Student: Our target is an aspartate/glutamate racemase family protein from the bacterium Chelonobacter oris, possibly one domain of it. Target sequence: MKTIGVIGGMSPESTALYYSKINRGVNLYLGKNHSADLLLHSVDFETIVELQKNGEWVQAGQLLAQSAVMLEKMGADGLLLAA
The binder is a nanobody, numbered straight along its chain. Starting design: QVQLQESGGGLVQAGGSLRLSCAASGHTFGFIGMGWFRQAPGKEREFVGAINLFLGRKSYADSVKDRFTISRDNAKNTVYLEMNNLKPEDTAVYYCAASNFFVKVGFSPEDMQYWGQGTQVTVSS

Predicted structure:
């Protein structure tokens, strides 16, 4: 896998942990100074929180699907949902 | 918590067809991939196929390509595995699995975060 697309921001803090774990994992696998080739779309957390609080799971899913489409178009070879 | 429940397994003659279902319950918001693995006696659990829940992209193991089809209900919390032209080699426990990750090249068991209990498929010759 060349480029990892990450849908994150839910929360920003958890996404930071995913970022660190992804890079650590790639480095452990490949050694030396290898790190992940990574694209991140960090959504606005409040937008997701409001949709979830109002039970609007379909709309939340559509927002994340838009992120997935964008990341695929930018060259992501795999997608990770960091939630 | 997320729970995955398989159904539709059973005994079928070679050349026959079977449809497995996997219903997901609980907080499924974090899934991006859902799919199927199988484990035959004395073998490792192996990837069968998966679907990307956002993009609709599908991935299949070479051994089942053109015979098995993954589909998803419009309600989105159920995926199906249609198995056609079944062979004795397809005999296994079939597991539904879900992940926050999806790639087209396929998956290993370590990529999956949630597992069902499995359903037995037996293909007699």
């Amino acid at each position: 896998m060349k480029t990892i697309g990450v849908i994150g921001g839910m929360s920003p803090e958890s996404t930071a942990l995913y970022y660190s774990k992804i890079n650590r994992g790639v480095n452990l696998y490949l050694g030396k100074n290898h790190s992940a080739d990574l694209l991140l779309h960090s959504v606005d957390f409040e937008t997701i929180v409001e949709l979830q609080k109002n039970g609007e799971w379909v709309q939340a899913g559509q927002l994340l699907a838009q992120s997935a489409v964008m990341l695929e178009k930018m060259g992501a070879d795999g997608l990770l949902l960091a939630a | 918590q997320v729970q995955l429940q398989e159904s539709g397994g059973g005994l079928v003659q070679a050349g026959g067809s079977l449809r497995l279902s996997c219903a997901a319950s609980g907080h499924t918001f974090g899934f991006i991939g859902m799919g199927w693995f199988r484990q035959a006696p004395g073998k490792e659990r192996e990837f069968v196929g998966a679907i990307n829940l956002f993009l609709g992209r599908k991935s299949y193991a070479d051994s089942v390509k053109d015979r098995f089809t993954i589909s998803r209900d419009n309600a989105k919390n159920t995926v199906y595995l249609e198995m056609n032209n079944l062979k004795p080699e397809d005999t296994a426990v079939y597991y539904c699995a879900a992940s926050n990750f999806f790639v087209k090249v396929g998956f290993s068991p370590e990529d999956m975060q949630y597992w069902g209990q499995g359903t037995q498929v037996t293909v007699s010759s």
Where do they meet?

Tutor: One caution first: all the structures and binding effects we discuss are computed, none measured. In the starting model, the binder's three variable loops, CDR1 to CDR3, cover a largely greasy patch of target helices and strands. From CDR1, F29 sits among the target's M10, I48, W57, A60 and L64, and I32 touches L79. From CDR2, F54 rests against G61, L64, A65, A68 and L81, L55 against A68, V69, E72 and L79, and R57 forms a salt bridge with E72. In CDR3, N100 hydrogen-bonds to Y18 and L81, F101 covers L79 and L80, and F102 pairs backbone to backbone with L79.

Student: Start with G30R in CDR1. Is it affinity-enhancing, affinity-reducing or neutral toward the target?

Tutor: Neutral, by prediction, so the starting design remains the current lead. G30 only grazes the target's L81, and R30 does no more. Neighboring F29 loses contact with M10, I48 and L64, yet the ranking hardly moves. An arginine at the edge probably finds no partner there, though the contacts don't show why losing F29's neighbors costs so little.

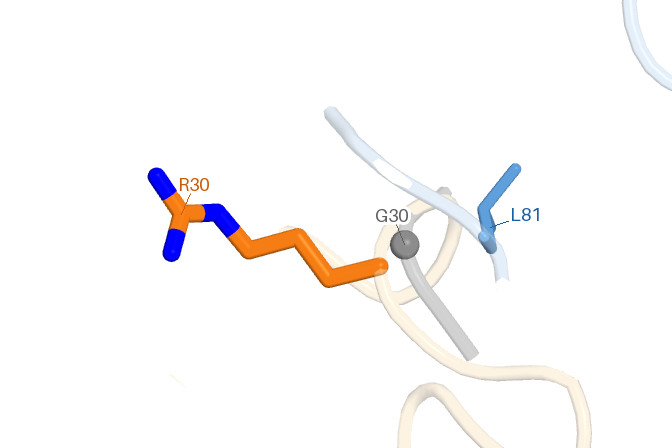
Close-up of G30R, with the target's L81 drawn; the old side chain is gray, the new one orange and the target's residues blue. Each close-up shows one of several predicted models, with close polar atoms joined by dashes; the discussion ignores those that don't recur across predictions.

Student: Next step: V103R, in CDR3. Does it weaken or strengthen the binder's grip on the target?

Tutor: It strengthens it, the model predicts, and V103R becomes the current lead. V103 lies lightly against the target's D77 and G78; R103 keeps those light contacts and adds M1. Next door, K104 now touches E72 and pairs backbone to backbone with D77, while F101 reaches G78. A plausible reason is charge: a positive arginine suits a spot beside the acidic D77 better than a neutral valine.

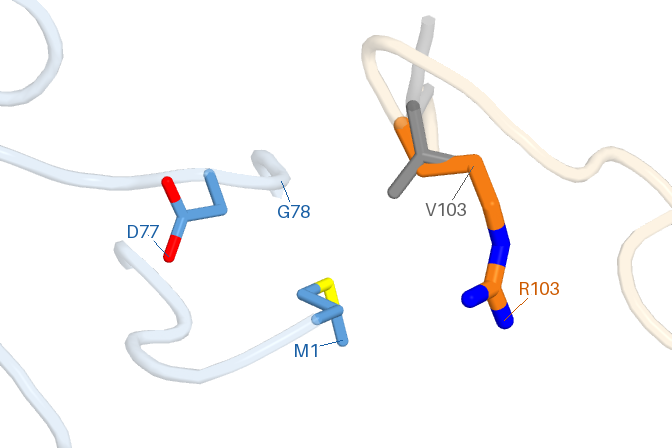
Close-up of V103R beside the target's M1, D77 and G78.

Student: Predict what F102W, also in CDR3, does to target engagement.

Tutor: Probably no change in engagement, so the lead stays as it is. F102 contributes a backbone-to-backbone hydrogen bond with the target's L79, and W102 keeps it. F54 gains I7, but K104 loses both its contacts and F101 lets go of G78. Since the bond at this position comes from the backbone, swapping one aromatic side chain for another may matter little.

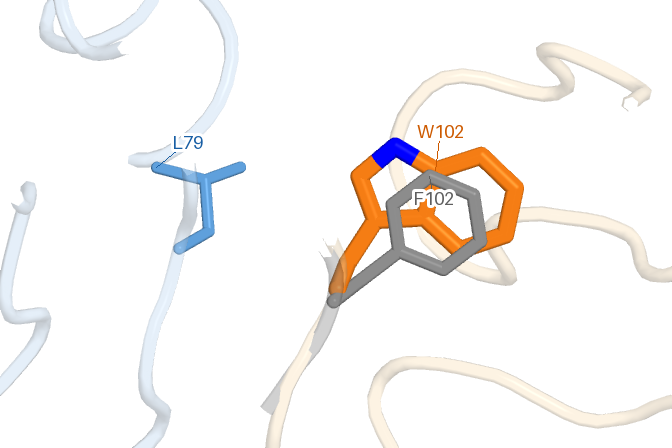
Close-up of F102W, with the target's L79 drawn.

Student: How would you classify L55F in CDR2: enhancing, reducing or neutral for affinity?

Tutor: Affinity-reducing, and by a large predicted margin; the lead is unchanged. This is instructive, because F55 touches more than L55 does: it keeps the target's A68 and V69 and adds E72 and L79. Meanwhile F54 loses L81, and N100 loses its hydrogen bond to Y18. The bulkier ring perhaps crowds its neighbors, so its own extra contacts don't pay.

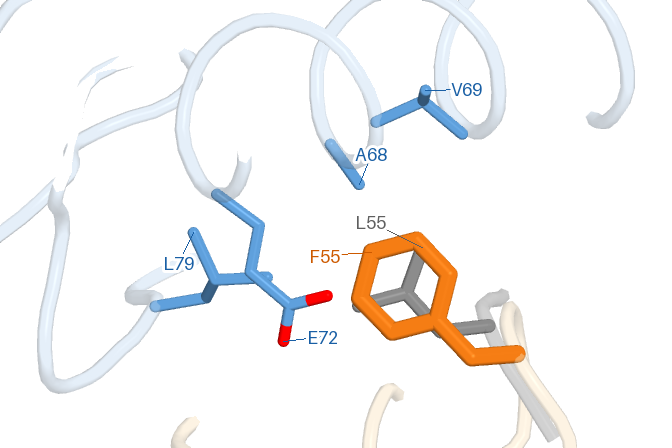
Close-up of L55F among the target's A68, V69, E72 and L79.

Student: Now four mutations at once: F29W/F54R/R57Y/K104N, spanning all three loops. Weaker or stronger grip?

Tutor: Much weaker, according to the prediction, and the lead is kept. In the lead, F29 sits against the target's W57, A60 and L64, F54 against L64, A65 and L81, R57 is salt-bridged to E72, and K104 touches E72 and D77. With all four replaced, the model can't place the binder reliably, so no new contacts can be read. Putting a charged arginine where F54 meets greasy residues, and removing two positive charges near acidic ones, could both hurt, but the step cannot separate the four.

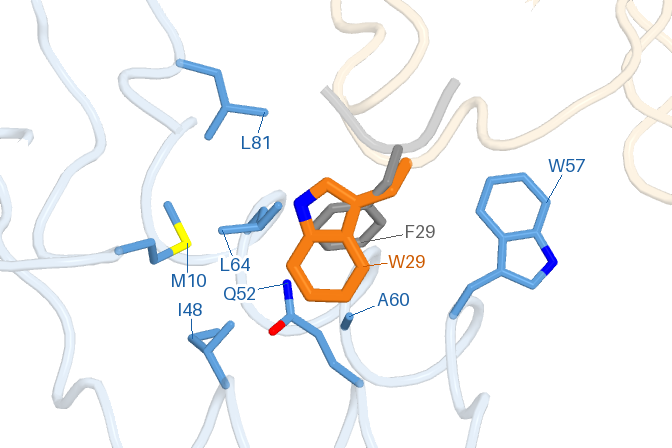
Close-up of F29W from the four-mutation variant, with M10, I48, Q52, W57, A60, L64 and L81 of the target drawn.

Student: What is the likely consequence of N100G, in CDR3, for target engagement?

Tutor: Probably much weaker engagement, so the lead holds. N100's side chain hydrogen-bonds to the target's Y18 and to the backbone of L81, while its own backbone also pairs with L81. G100 retains only the backbone pairing, and F101 loses M1 and G78. Glycine has no side chain to make those polar bonds, which is the likely reason for the drop.

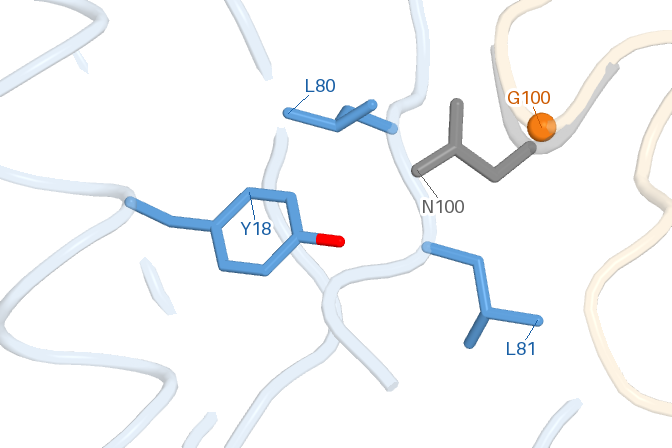
Close-up of N100G facing the target's Y18, L80 and L81.

Student: Another foursome: F31L/N52G/F101I/K104N, again across the three loops. Enhancing, reducing or neutral?

Tutor: Affinity-reducing, with a large predicted loss; the lead carries on. F31 and N52 make only slight contact with the target, at L81 and L79, and their replacements make none that lasts. F101 covers M1, G78, L79 and L80, whereas I101 keeps L80 alone. K104 touches E72 and D77, but N104 is left with a side-chain hydrogen bond to D77's backbone. The smaller, non-aromatic isoleucine may cover less surface, though no single mutation can be blamed here.

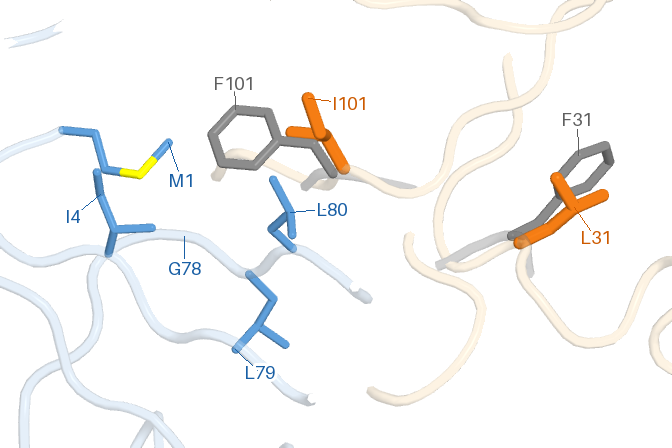
Close-up of F31L and F101I, with M1, I4, G78, L79 and L80 of the target drawn.

Student: Back to single mutations. Does F29Y, in CDR1, weaken or strengthen the grip?

Tutor: It weakens it, the prediction says, and plainly so; the lead keeps F29. That phenylalanine nestles against the target's W57, A60 and L64, while Y29 holds on to W57 only. Tyrosine is still aromatic, but its added hydroxyl is polar and probably fits poorly among greasy neighbors.

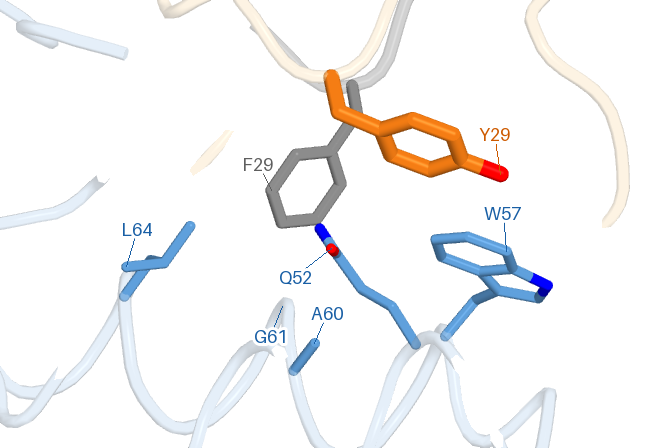
Close-up of F29Y near the target's Q52, W57, A60, G61 and L64.

Student: Predict the effect of N100D on engagement. Aspartate is close to asparagine in size.

Tutor: Probably much weaker engagement even so, and N100 stays in the lead. D100 keeps the backbone pairing with the target's L81 and touches L80, but both side-chain hydrogen bonds, to Y18 and to L81's backbone, are gone. K104 also loses its contacts with E72 and D77. Similar size isn't enough: the negative charge presumably can't replace asparagine's neutral amide here.

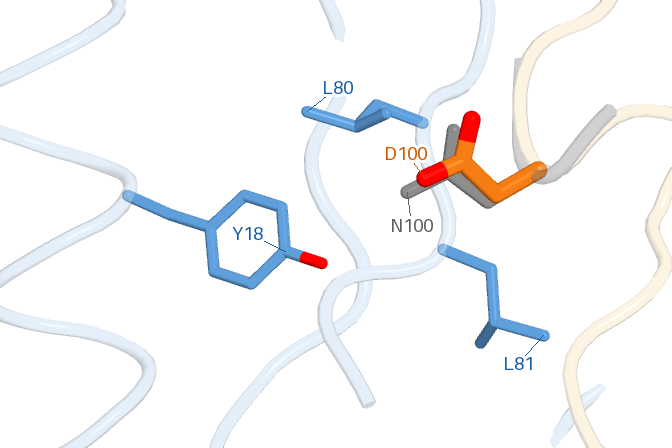
Close-up of N100D, with the target's Y18, L80 and L81 drawn.

Student: R103Y revisits the CDR3 arginine in the current lead. How do you classify it?

Tutor: Affinity-reducing, and strongly, in the model's estimate; R103 is retained. R103 makes light contact with the target's M1, D77 and G78. Y103 presses more firmly on D77, yet K104 loses its contact with E72 and its backbone pairing with D77. Tyrosine lacks the positive charge, which probably matters more beside an acidic residue than the extra contact does.

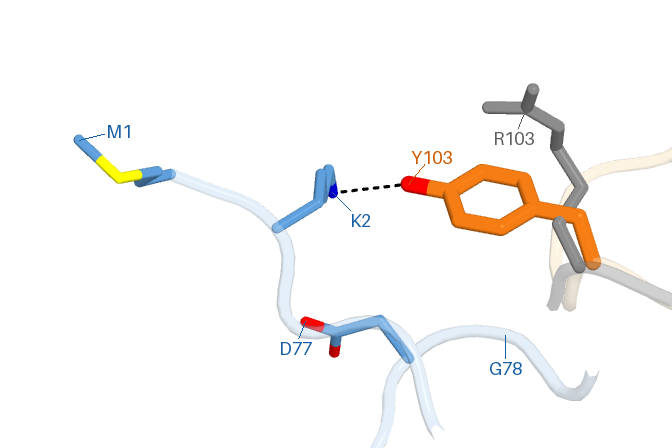
Close-up of R103Y around the target's M1, K2, D77 and G78.

Student: What about F54L in CDR2? Does it strengthen or weaken the hold on the target?

Tutor: Neither; the predicted grip is essentially unchanged, and the lead stands. F54 covers the target's L64, A65 and L81, and L54 covers L64, A65 and A68. Around it, I32 gains L80 and L81, while L55 loses V69 and N100 loses its packing against L81. Leucine is smaller but just as greasy, which may be all this spot asks for.

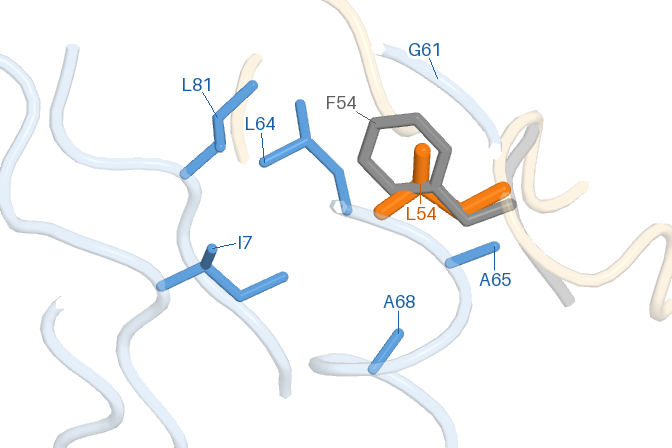
Close-up of F54L, with I7, G61, L64, A65, A68 and L81 of the target drawn.

Student: Predict the consequence of F101Q, in CDR3.

Tutor: Probably far weaker engagement, so F101 remains in the lead. It spans the target's M1, G78, L79 and L80, and Q101 keeps only L80. N100 loses its packing on L81, and K104 loses E72 and D77. Glutamine is polar and has no ring, likely a poor substitute on this greasy stretch of strand.

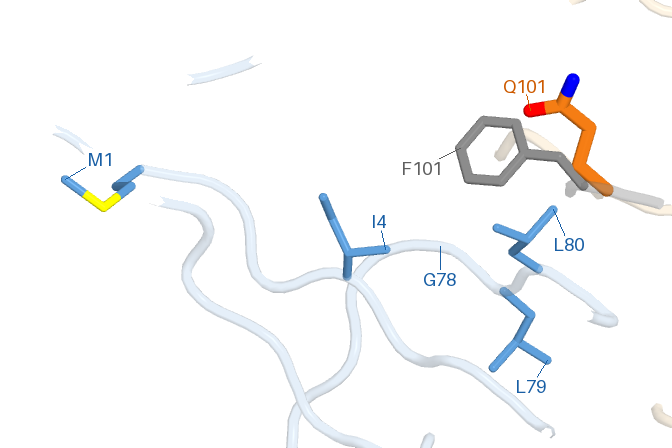
Close-up of F101Q against the target's M1, I4, G78, L79 and L80.

Student: I32L in CDR1 only rearranges a greasy side chain. Enhancing, reducing or neutral?

Tutor: Affinity-reducing, by a plain predicted margin; the lead keeps I32. Oddly, L32 touches the target's L79, L80 and L81, where I32 touches L79 alone. H27 also gains W57 and F54 gains I7, while F101 loses G78. On balance the contacts don't explain the result. They do warn against treating a longer contact list as better binding.

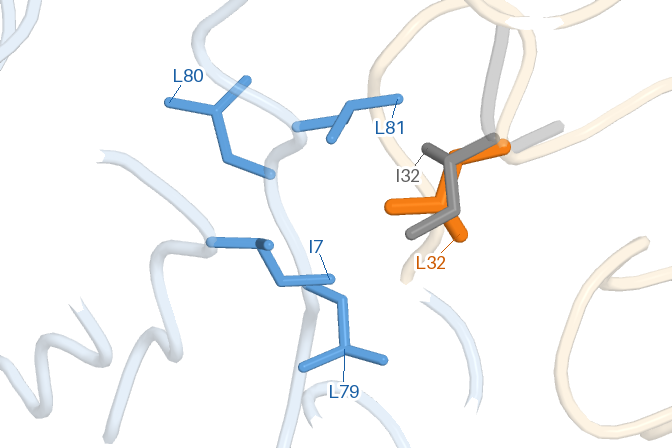
Close-up of I32L, with the target's I7, L79, L80 and L81 drawn.

Student: F31L was in a bundle earlier. On its own in CDR1, does it weaken or strengthen the grip?

Tutor: It strengthens it, by prediction, and the current lead now carries both V103R and F31L. F31 merely brushes the target's L81, and L31 does the same, with no notable change elsewhere. The contacts give no reason for the gain.

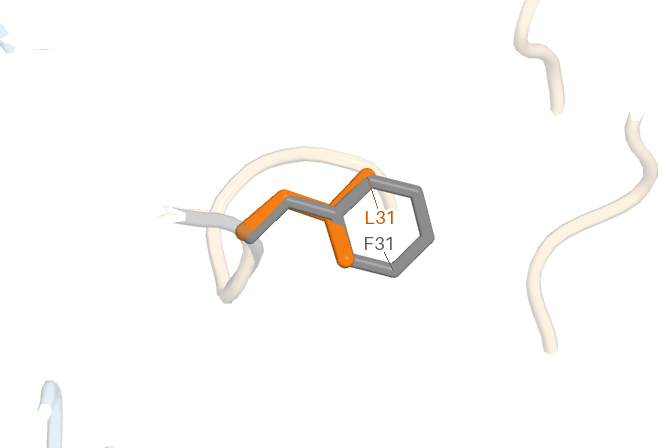
Close-up of F31L, where no target residue lies close enough to be drawn.

Student: Next, L31W/F54L/F102H/R103N, covering all three loops. What happens to engagement?

Tutor: Probably much weaker engagement, and the lead is unchanged. Yet the contacts look healthy. W31 still skims the target's L81, H102 keeps the backbone pairing with L79, and N103 stays lightly against M1, D77 and G78. L54 swaps G61 and L81 for A68, while F29 even gains M10 and I48. Losing the arginine's positive charge near D77 may contribute, but the bundle doesn't isolate it.

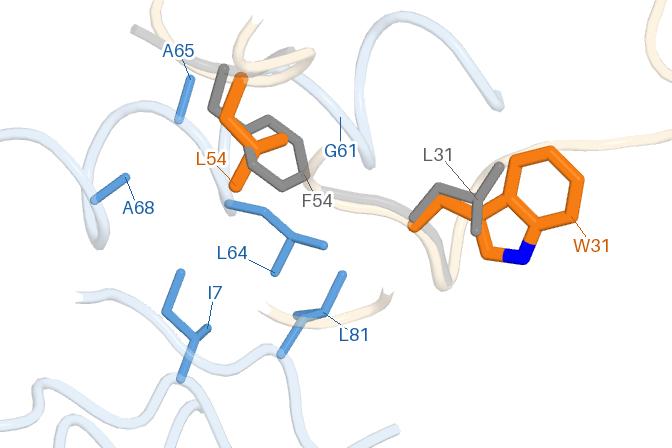
Close-up of L31W and F54L, with the target's I7, G61, L64, A65, A68 and L81 drawn.

Student: Try F54L alone again, now that the lead has L31. How does it classify?

Tutor: Neutral once more, as predicted affinity goes, so the lead keeps F54. L54 holds the target's L64 and A65 but gives up G61 and L81. I32 gains L80 and L81, R57 packs against E72, and L55 loses V69. As before, one greasy side chain seems able to stand in for another.

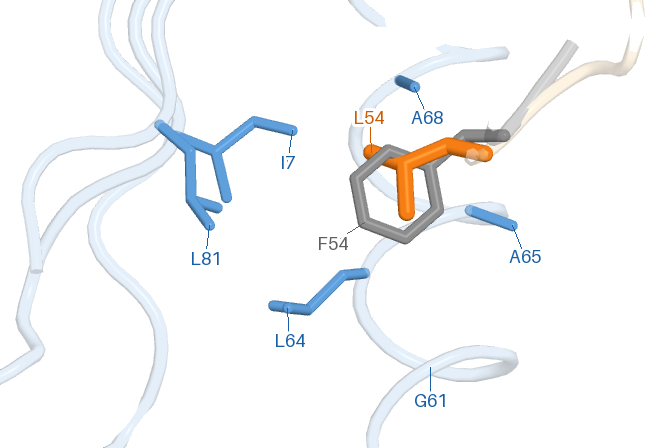
Close-up of F54L in the newer lead, near the target's I7, G61, L64, A65, A68 and L81.

Student: And F29L in CDR1, which stays greasy but drops the ring. Weaker or stronger?

Tutor: Weaker, the model expects, by a plain margin; F29 stays in the lead. L29 still meets the target's W57 and L64 but loses A60. Leucine has no aromatic ring to set against W57, and that may be what is missed.

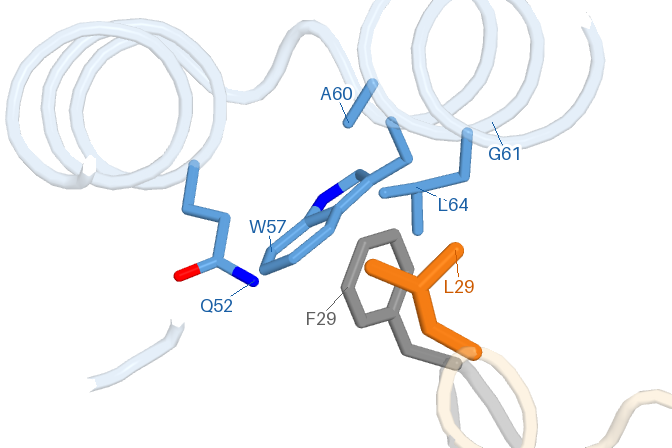
Close-up of F29L beside the target's Q52, W57, A60, G61 and L64.

Student: Then G33A/F54L/R57T/F102W, from CDR1 through CDR3. Predict the consequence.

Tutor: Probably stronger engagement, and this variant becomes the current lead. Position 33 has no steady target contact before or after. L54 keeps L64 and A65, T57 gives up the salt bridge with E72, and W102 keeps its backbone bond to L79 while also packing against it. F29 gains I48 and I32 gains L81, though N100 loses its side-chain bond to L81's backbone. The larger tryptophan surface may help, but the gain belongs to the four together.

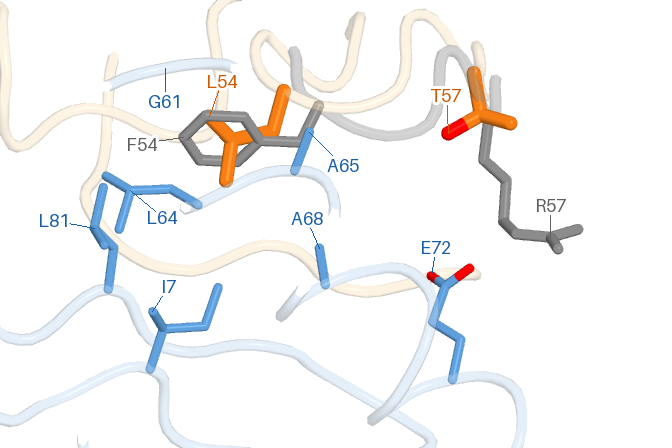
Close-up of F54L and R57T, with the target's I7, G61, L64, A65, A68, E72 and L81 drawn.

Student: So which design is best overall?

Tutor: That last one, with F31L, G33A, F54L, R57T, F102W and V103R relative to the start. It is predicted to bind far better than the starting design, and its modelled interface is confident. Final design: QVQLQESGGGLVQAGGSLRLSCAASGHTFGLIAMGWFRQAPGKEREFVGAINLLLGTKSYADSVKDRFTISRDNAKNTVYLEMNNLKPEDTAVYYCAASNFWRKVGFSPEDMQYWGQGTQVTVSS

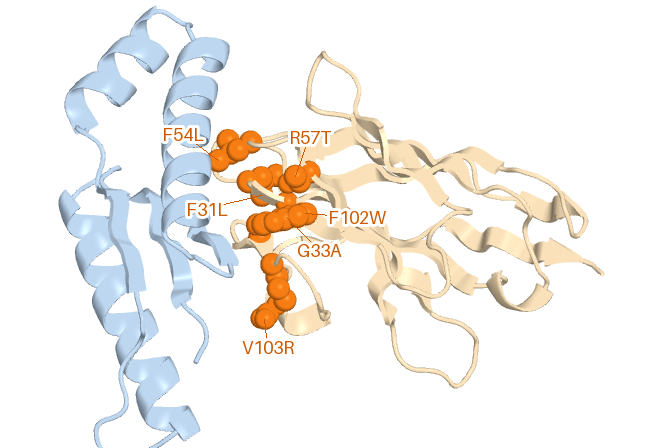
The whole final complex, target pale blue and binder pale orange, with the side chains that differ from the start as orange spheres.

Student: What, then, does this target want from a binder?

Tutor: The predictions favor a greasy surface with a few well-placed polar groups. At position 29, keep phenylalanine for the pocket around the target's W57, A60 and L64; both tyrosine and leucine cost affinity. At 101, keep phenylalanine over L79 and L80: glutamine fails badly, and isoleucine appears only in a failed bundle. At 100, keep asparagine, whose side chain bonds to Y18; neither glycine nor aspartate replaces it.

At 103, arginine is favored near D77, though in the final model it also lies close to K2, a like charge that may limit the benefit. K104 touches E72 and bonds to A76's backbone, but its replacement was never tested alone.

Position 54 accepts leucine or phenylalanine equally. Position 55 prefers leucine to bulkier phenylalanine, 32 prefers isoleucine to leucine, and 31 prefers leucine to phenylalanine, the last two without a clear explanation. Position 102 takes phenylalanine or tryptophan, keeping its backbone bond to L79. The R57 salt bridge looks dispensable, at least alongside the other three mutations of that step.

Avoid trading away the ring at 29 or 101, the amide at 100 or the positive charge at 103, and don't judge a mutation by how many contacts it gains.